# Designing a minibinder against signal peptidase I

The target was signal peptidase I from *Actinopolymorpha pittospori*.

Target sequence: MTATTGITGIRLMGVTSNSMAPTLLQGDHLLVARAGSRTARRGAIVVVRTPTSWREPLARLQRTAVGAVPDHLVKRVIGVGGDVVACCRADGQLTVNGVPLDEPYLPRAAGSAGSATFEVTVPAGHLWLMGDNRPESLDSRAMRVQGAGTVPAAQVRARILLTW

Starting binder sequence: RIYEVEIRIYIYRNGRLRRKLYLMYRMLSRDEAELDREIRDITRRIAKAIKAFLGDDDDDGDDDLILEMELFEREER

Computed backbone of the complex, before any changes:
Amino acid sequence: MTATTGITGIRLMGVTSNSMAPTLLQGDHLLVARAGSRTARRGAIVVVRTPTSWREPLARLQRTAVGAVPDHLVKRVIGVGGDVVACCRADGQLTVNGVPLDEPYLPRAAGSAGSATFEVTVPAGHLWLMGDNRPESLDSRAMRVQGAGTVPAAQVRARILLTW
Amino acid sequence: RIYEVEIRIYIYRNGRLRRKLYLMYRMLSRDEAELDREIRDITRRIAKAIKAFLGDDDDDGDDDLILEMELFEREER
Repeated sequence: MTATTGITGIRLMGVTSNSMAPTLLQGDHLLVARAGSRTARRGAIVVVRTPTSWREPLARLQRTAVGAVPDHLVKRVIGVGGDVVACCRADGQLTVNGVPLDEPYLPRAAGSAGSATFEVTVPAGHLWLMGDNRPESLDSRAMRVQGAGTVPAAQVRARILLTW
Repeated sequence: RIYEVEIRIYIYRNGRLRRKLYLMYRMLSRDEAELDREIRDITRRIAKAIKAFLGDDDDDGDDDLILEMELFEREER
């Protein structure tokens, strides 16, 4: 019986960082619904449980205690299993499978300037996640340097229904 | 003035309470009329988003899915 399964997954959350600015601002309220890996399509914003392997590196990079690392992160899916995600073309665009990625959610000046170059083949069942506030977001890019930057799609917990 | 508003959202299906959500909302508003307008807008948007997600936005199923909201308000200085 699945007629009521969606109701228990509806939750309210707060945005506690600036990593998705200006799309999501610190202090914003989110209405979310429980969701799994099937909602993690390219371009989607997802709520993921913070990977265990990310907690120590995040704490170190943010100069905080491991216990202060949030249990969940909100990020945008840039690549899914099988994608080759690369940074960057001469004009600063990412490519996905060799095709320049159109990213209208970014501020014009927030392209790849100053970003380290990378190329990653996303494993099956994994995601490449990045925040819309590219200079300020600690995401797959930074975690790749610390080990493995991709996130299992099974870590997806929710999708956003409303922001305010 | 600073207002504290608690919005409680009750989601019923087939006459049974299935979910209760709490939102504590602090706002700086000039007066109660401005506060009321903002709260009406937020509650309407929340209700619409929940109904769209649960699939009862059209018509026939609305009797089975009911959203009820309570507002608790107090002024702080």

All structures and effects on binding described here were computed by a prediction model, not measured in a laboratory.

## The binder's strands and helix

The first variant, Arg13Asn + Ala49Glu, was a far poorer predicted binder than the starting design. Arg13, on the binder's first strand, had rested against target Ile7, while Ala49, on its helix, had grazed target Leu31, Leu161 and Leu162. The variant could not be placed reliably on the target. A carboxylate among three leucines would probably be costly, but the two mutations were not separated.

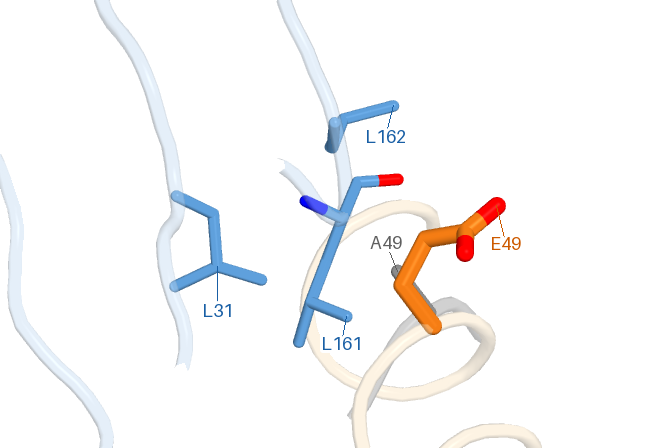
Ala49Glu beside target Leu31, Leu161 and Leu162, with the old side chain gray, the new one orange and target residues blue. Each close-up shows one of several predicted models, with close polar atoms joined by dashes; some don't hold up in repeat predictions, and the text doesn't count them.

With Leu21Asp + Ile50Val, computed binding went down. Leu21, on the binder's second strand, had packed against target Ile10, which the aspartate only brushed. In the helix, the shorter valine kept target Ile10 but lost Leu31. The binder also shifted, taking its Phe53 and Leu54 off target Gly6. Both mutations plausibly thinned the hydrophobic packing.

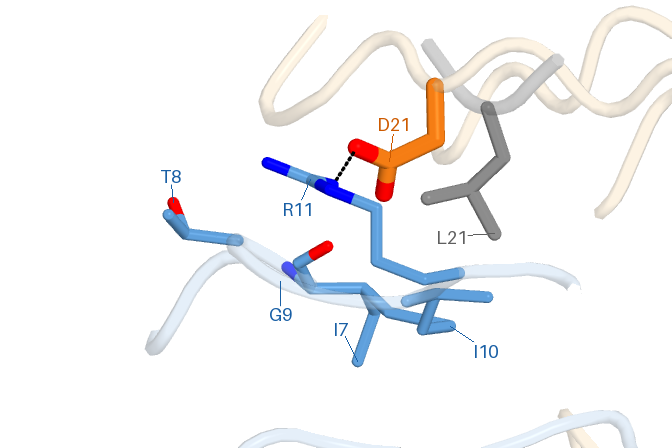
Leu21Asp near target Ile10 and Arg11, with the old binder laid onto the new pose.

Leu21Ile + Asp56Glu had higher predicted affinity and became the best design so far. Isoleucine preserved the contact with target Ile10. In the binder's helix, Asp56 had lacked a steady partner, whereas the longer glutamate formed a salt bridge with target Arg159. The pose shifted too: binder Leu23 exchanged target Trp164 for Arg11 and Leu31, and binder Tyr25 gained target Leu12, while binder Arg18 and Arg19 lost contacts. The salt bridge is an attractive explanation, though neither mutation was tested alone.

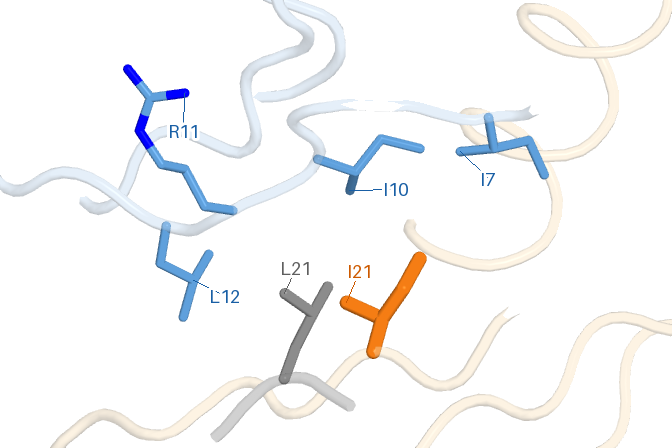
Leu21Ile with target Ile7, Ile10, Arg11 and Leu12.

On that new background, Tyr25Asn + Ile50Trp sent computed binding sharply down. The tyrosine had lain against target Leu12, His29 and Trp164, and the isoleucine against Ile10 and Leu31. No dependable pose emerged. Asparagine may have removed too much packing surface, or tryptophan may have added more bulk than would fit.

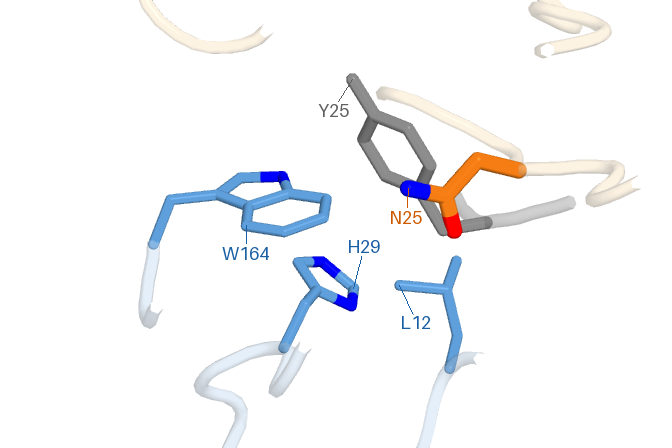
Tyr25Asn near target Leu12, His29 and Trp164, with the variant laid onto the earlier design's pose.

## The second strand and neighbouring helix positions

Leu23Ile alone gave a poorer predicted binder. The isoleucine still met target Leu12 and Leu31 but lost the leucine's contact with Arg11. As the two side chains are isomers, the difference probably lay in shape, with isoleucine branching closer to the backbone.

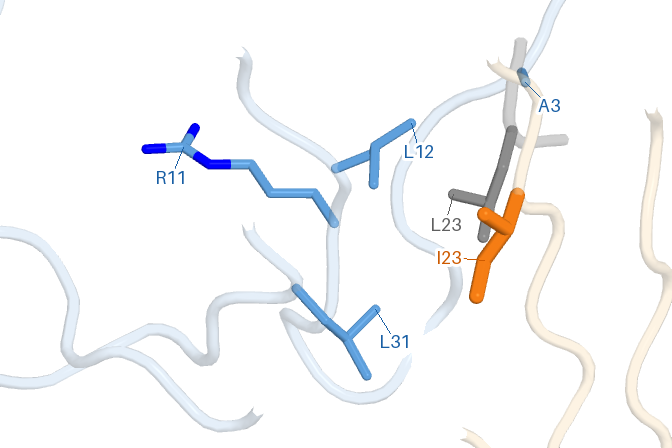
Leu23Ile among target Arg11, Leu12 and Leu31.

Computed binding went up with Arg19Glu, which was carried forward into the best design so far. The arginine had by then packed only against target Ile7. Glutamate lay along Gly6, Ile7 and Thr8 in the target's N-terminal loop, hydrogen bonding to the backbone of Ile7 and Thr8 and to the Thr8 side chain. A carboxylate can accept hydrogen bonds from backbone amides and a hydroxyl together, which likely explains its advantage over arginine, a donor.

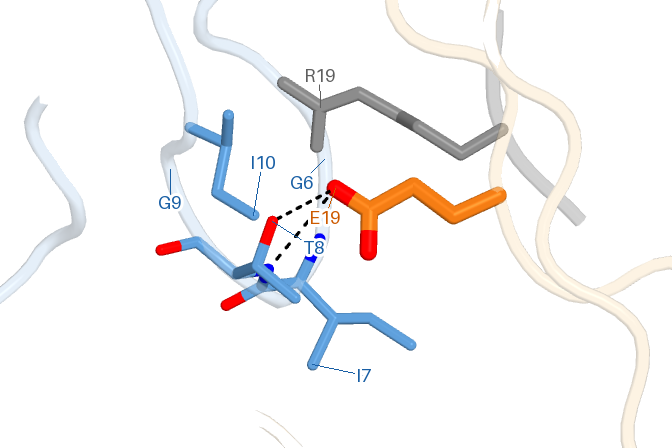
Arg19Glu beside the target stretch from Gly6 to Ile10.

Ile21Met + Ile46Lys was expected to be a much weaker binder. Binder Ile21 had contacted target Ile10, and Ile46 on the helix had contacted target Leu31 and Trp164. The variant had no trustworthy placement. Burying a lysine between nonpolar side chains seems the likelier problem, although the flexible methionine may have contributed.

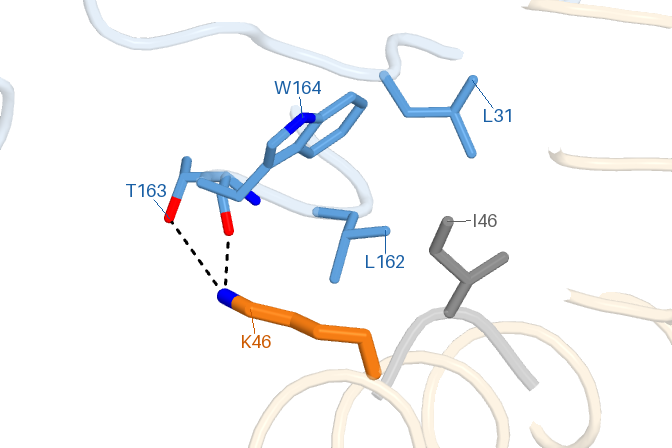
Ile46Lys with target Leu31, Leu162, Thr163 and Trp164.

Predicted affinity was also far lower for Glu19Leu + Leu54Asn, and its pose was uncertain. A leucine side chain cannot make the glutamate's hydrogen bonds to target Ile7 and Thr8. Binder Leu54 had only skimmed target Thr8, which points toward position 19, though asparagine could also have unsettled the helix.

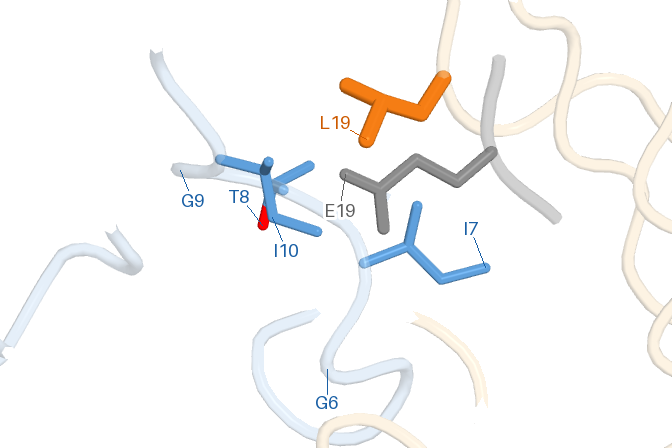
Glu19Leu next to target Gly6, Ile7 and Thr8.

## Target His29 and the region around Arg159

Tyr22Val + Arg26Met left computed binding about the same and was not kept. On the binder's second strand, position 22 lost a faint contact with target Thr2, while methionine grazed target His29 much as arginine had. Neither original side chain appeared to contribute much.

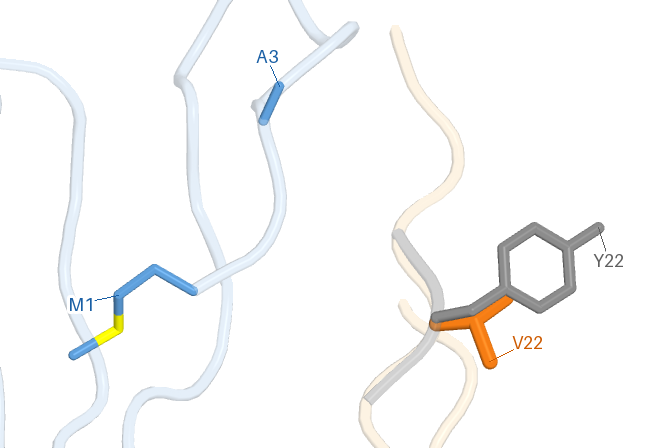
Tyr22Val with target Met1 and Ala3.

Phe53Tyr likewise made little difference to predicted affinity, so phenylalanine stayed. Both rings packed against target Thr8, Ala33, Arg159 and Leu161. Tyrosine added a hydrogen bond to the backbone of target Arg34 but gave up Ile10, and the two changes may have cancelled.

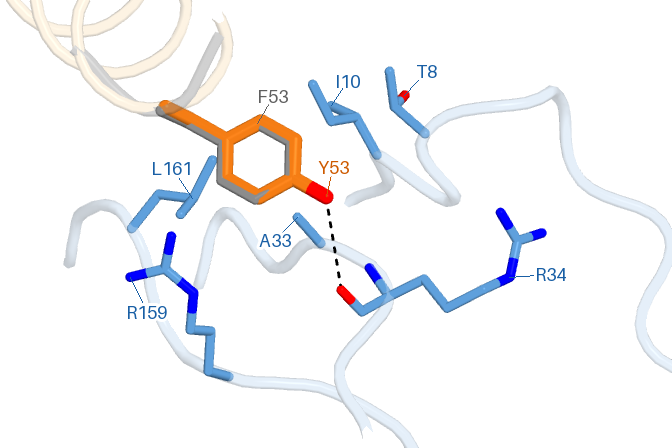
Phe53Tyr among target Thr8, Ile10, Ala33, Arg34, Arg159 and Leu161.

## The target's N-terminal loop, with Arg159 and Leu12

Glu19Tyr + Glu56Arg was a far poorer predicted binder. Tyrosine retained only the packing against target Ile7, with none of the glutamate's hydrogen bonds. Arginine at 56 found no steady partner, having the same charge as target Arg159. Both polar attachments went at once, so their shares of the loss are unknown.

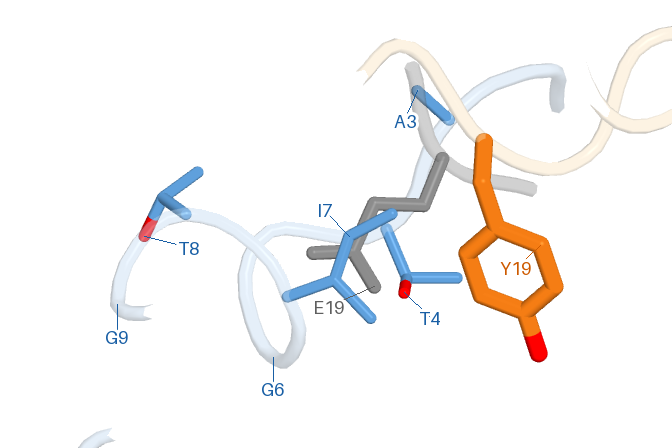
Glu19Tyr near target Thr4, Gly6, Ile7 and Thr8.

With Glu19Arg + Glu56Pro, computed binding again went far down. The restored arginine scarcely reached target Ile7 and Thr8, and proline, generally a poor fit in helices, gave up the salt bridge to target Arg159. Binder Phe53 also lost target Thr8. A new hydrogen bond from the backbone of binder Arg26 to target His29 evidently did not compensate.

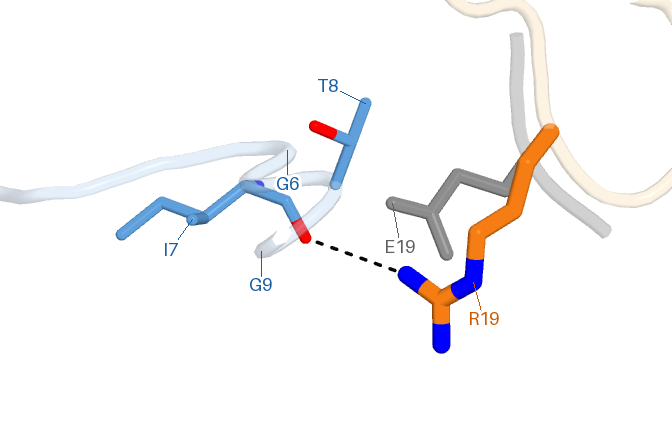
Glu19Arg alongside target Gly6 through Gly9.

Glu19Pro + Leu23Ile had much lower predicted affinity. Proline touched target Ile7 without hydrogen bonding to the loop, and isoleucine kept target Leu12 while losing Arg11 and Leu31. Leu23Ile alone had cost less, suggesting that proline added to the damage, through the missing bonds or by distorting the strand.

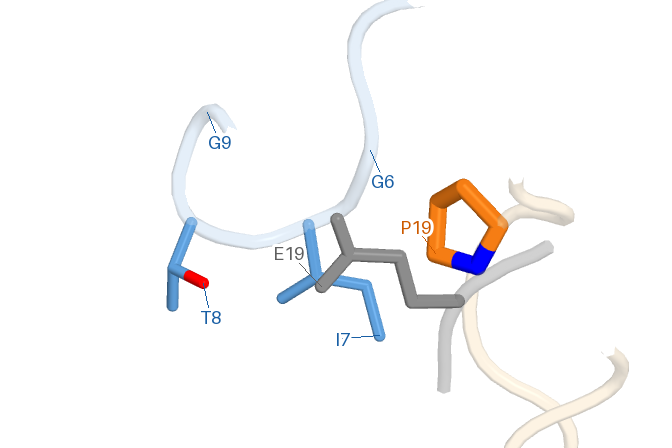
Glu19Pro with target Gly6, Ile7, Thr8 and Gly9.

## The target's C-terminal strand and its surroundings

Predicted affinity was essentially unchanged by Ile46Val + Asp64Arg, and the pair was not adopted. Valine lost target Leu31 but still packed against Trp164, while position 64, in a binder loop, had no steady target contact with either charge. A slightly smaller hydrophobic residue at 46 seemed tolerable.

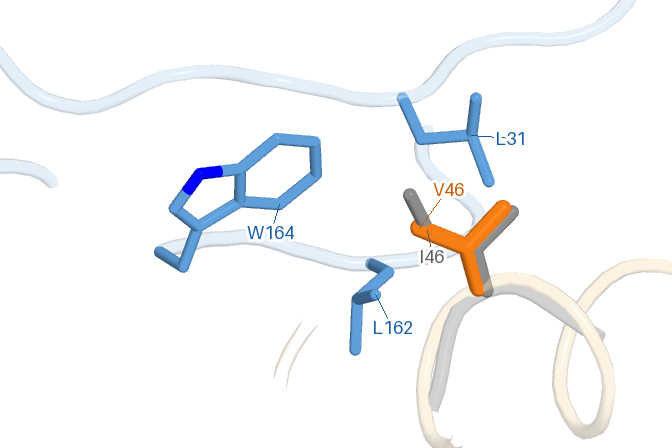
Ile46Val beside target Leu31, Leu162 and Trp164.

Arg26Glu was expected to bind about as well as the best design so far, which remained in place. Either side chain only brushed target His29. Together with the earlier methionine, this suggested that charge mattered little at position 26.

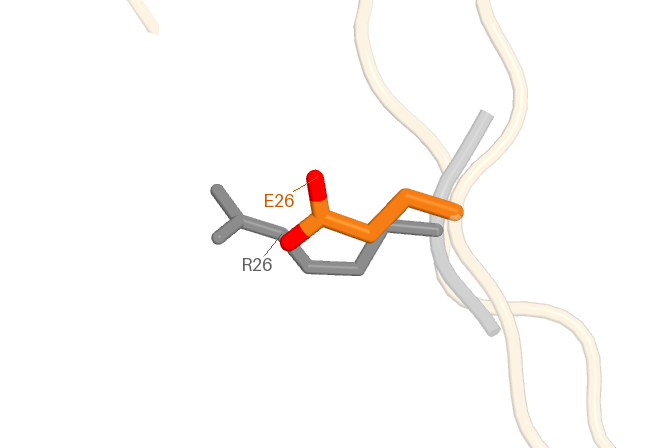
Arg26Glu, with no target residue close enough to be drawn.

Arg45Phe made a far poorer predicted binder. From the helix, the arginine had packed against target Leu162 and hydrogen bonded to the backbone of Thr163. With phenylalanine, no reliable complex was predicted. The ring offers nonpolar surface but no comparable donor, so the hydrogen bond or arginine's flexible reach probably mattered.

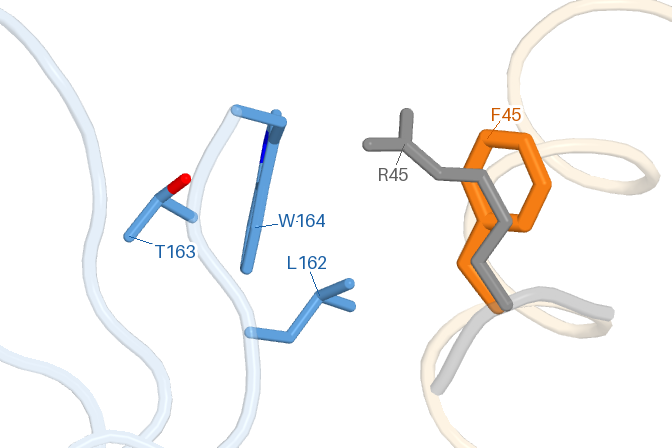
Arg45Phe by target Leu162, Thr163 and Trp164.

Computed binding went down steeply with Arg45Ser + Ile46Asp, leaving the binder without a convincing placement. Serine was probably too short to replace arginine's contacts with target Leu162 and Thr163, and aspartate would put a charge where isoleucine had met Leu31 and Trp164. Either might have been enough.

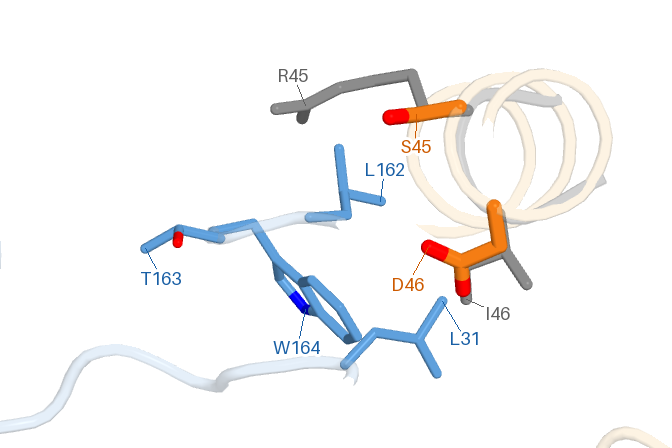
Arg45Ser + Ile46Asp near target Leu31, Leu162, Thr163 and Trp164, with the variant laid onto the earlier design's pose.

Ala49Asp was expected to be a much weaker binder. The alanine had sat against target Leu161, and the variant could not be positioned with confidence. A larger, charged group probably could neither fit nor stay hydrated there, a reading that also suits the earlier variant containing Ala49Glu.

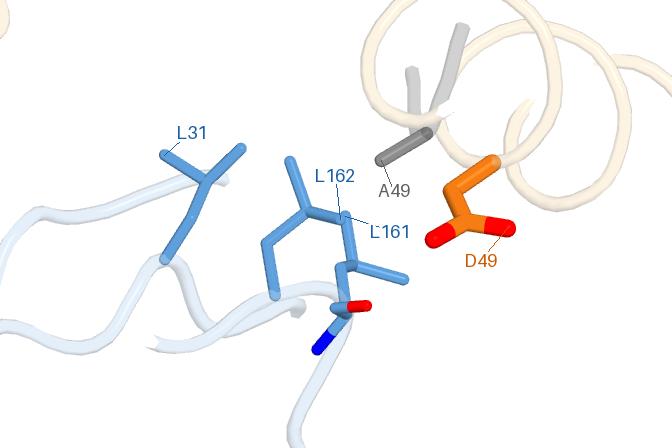
Ala49Asp facing target Leu31, Leu161 and Leu162.

## The whole interface

The best design overall carried Arg19Glu + Leu21Ile + Asp56Glu. It was a far better predicted binder than the starting design, and its interface was modelled with confidence.

Final sequence: RIYEVEIRIYIYRNGRLREKIYLMYRMLSRDEAELDREIRDITRRIAKAIKAFLGEDDDDGDDDLILEMELFEREER

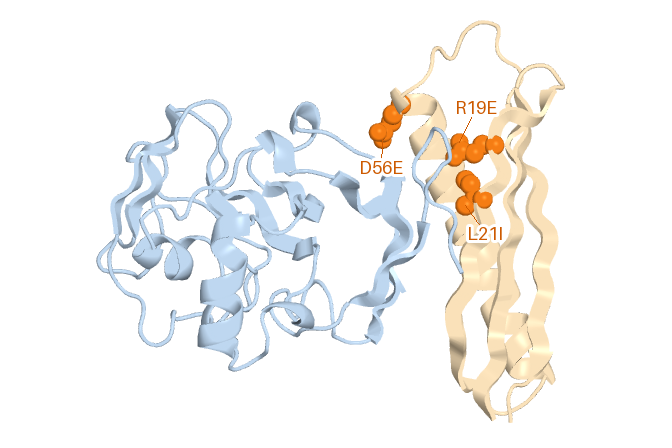
The final complex, with the target pale blue, the binder pale orange and side chains that differ from the start as orange spheres.

The predictions favored a hydrophobic centre with polar attachments around it. On the binder's second strand, Ile21, Leu23 and Tyr25 covered target Ile10, Leu12, Leu31 and Trp164, with leucine preferred to isoleucine at 23. On its helix, Ile42 and Ile46 met target Trp164, the small Ala49 met target Leu161, and Ile50 met target Ile10 and Leu31. Phenylalanine and tyrosine served about equally at binder position 53.

Around that centre, they favored a glutamate at 19 to accept hydrogen bonds from the target's N-terminal loop, the one gain traced to a single mutation. They also favored an arginine at 45 reaching the backbone of target Thr163 and, less certainly, a glutamate at 56 paired with target Arg159. Binder positions 22, 26 and 64 tolerated the changes tried. The predictions argued against giving up the polar attachments, and against placing charge in the hydrophobic centre, most clearly at binder position 49 and probably also at 21 and 46.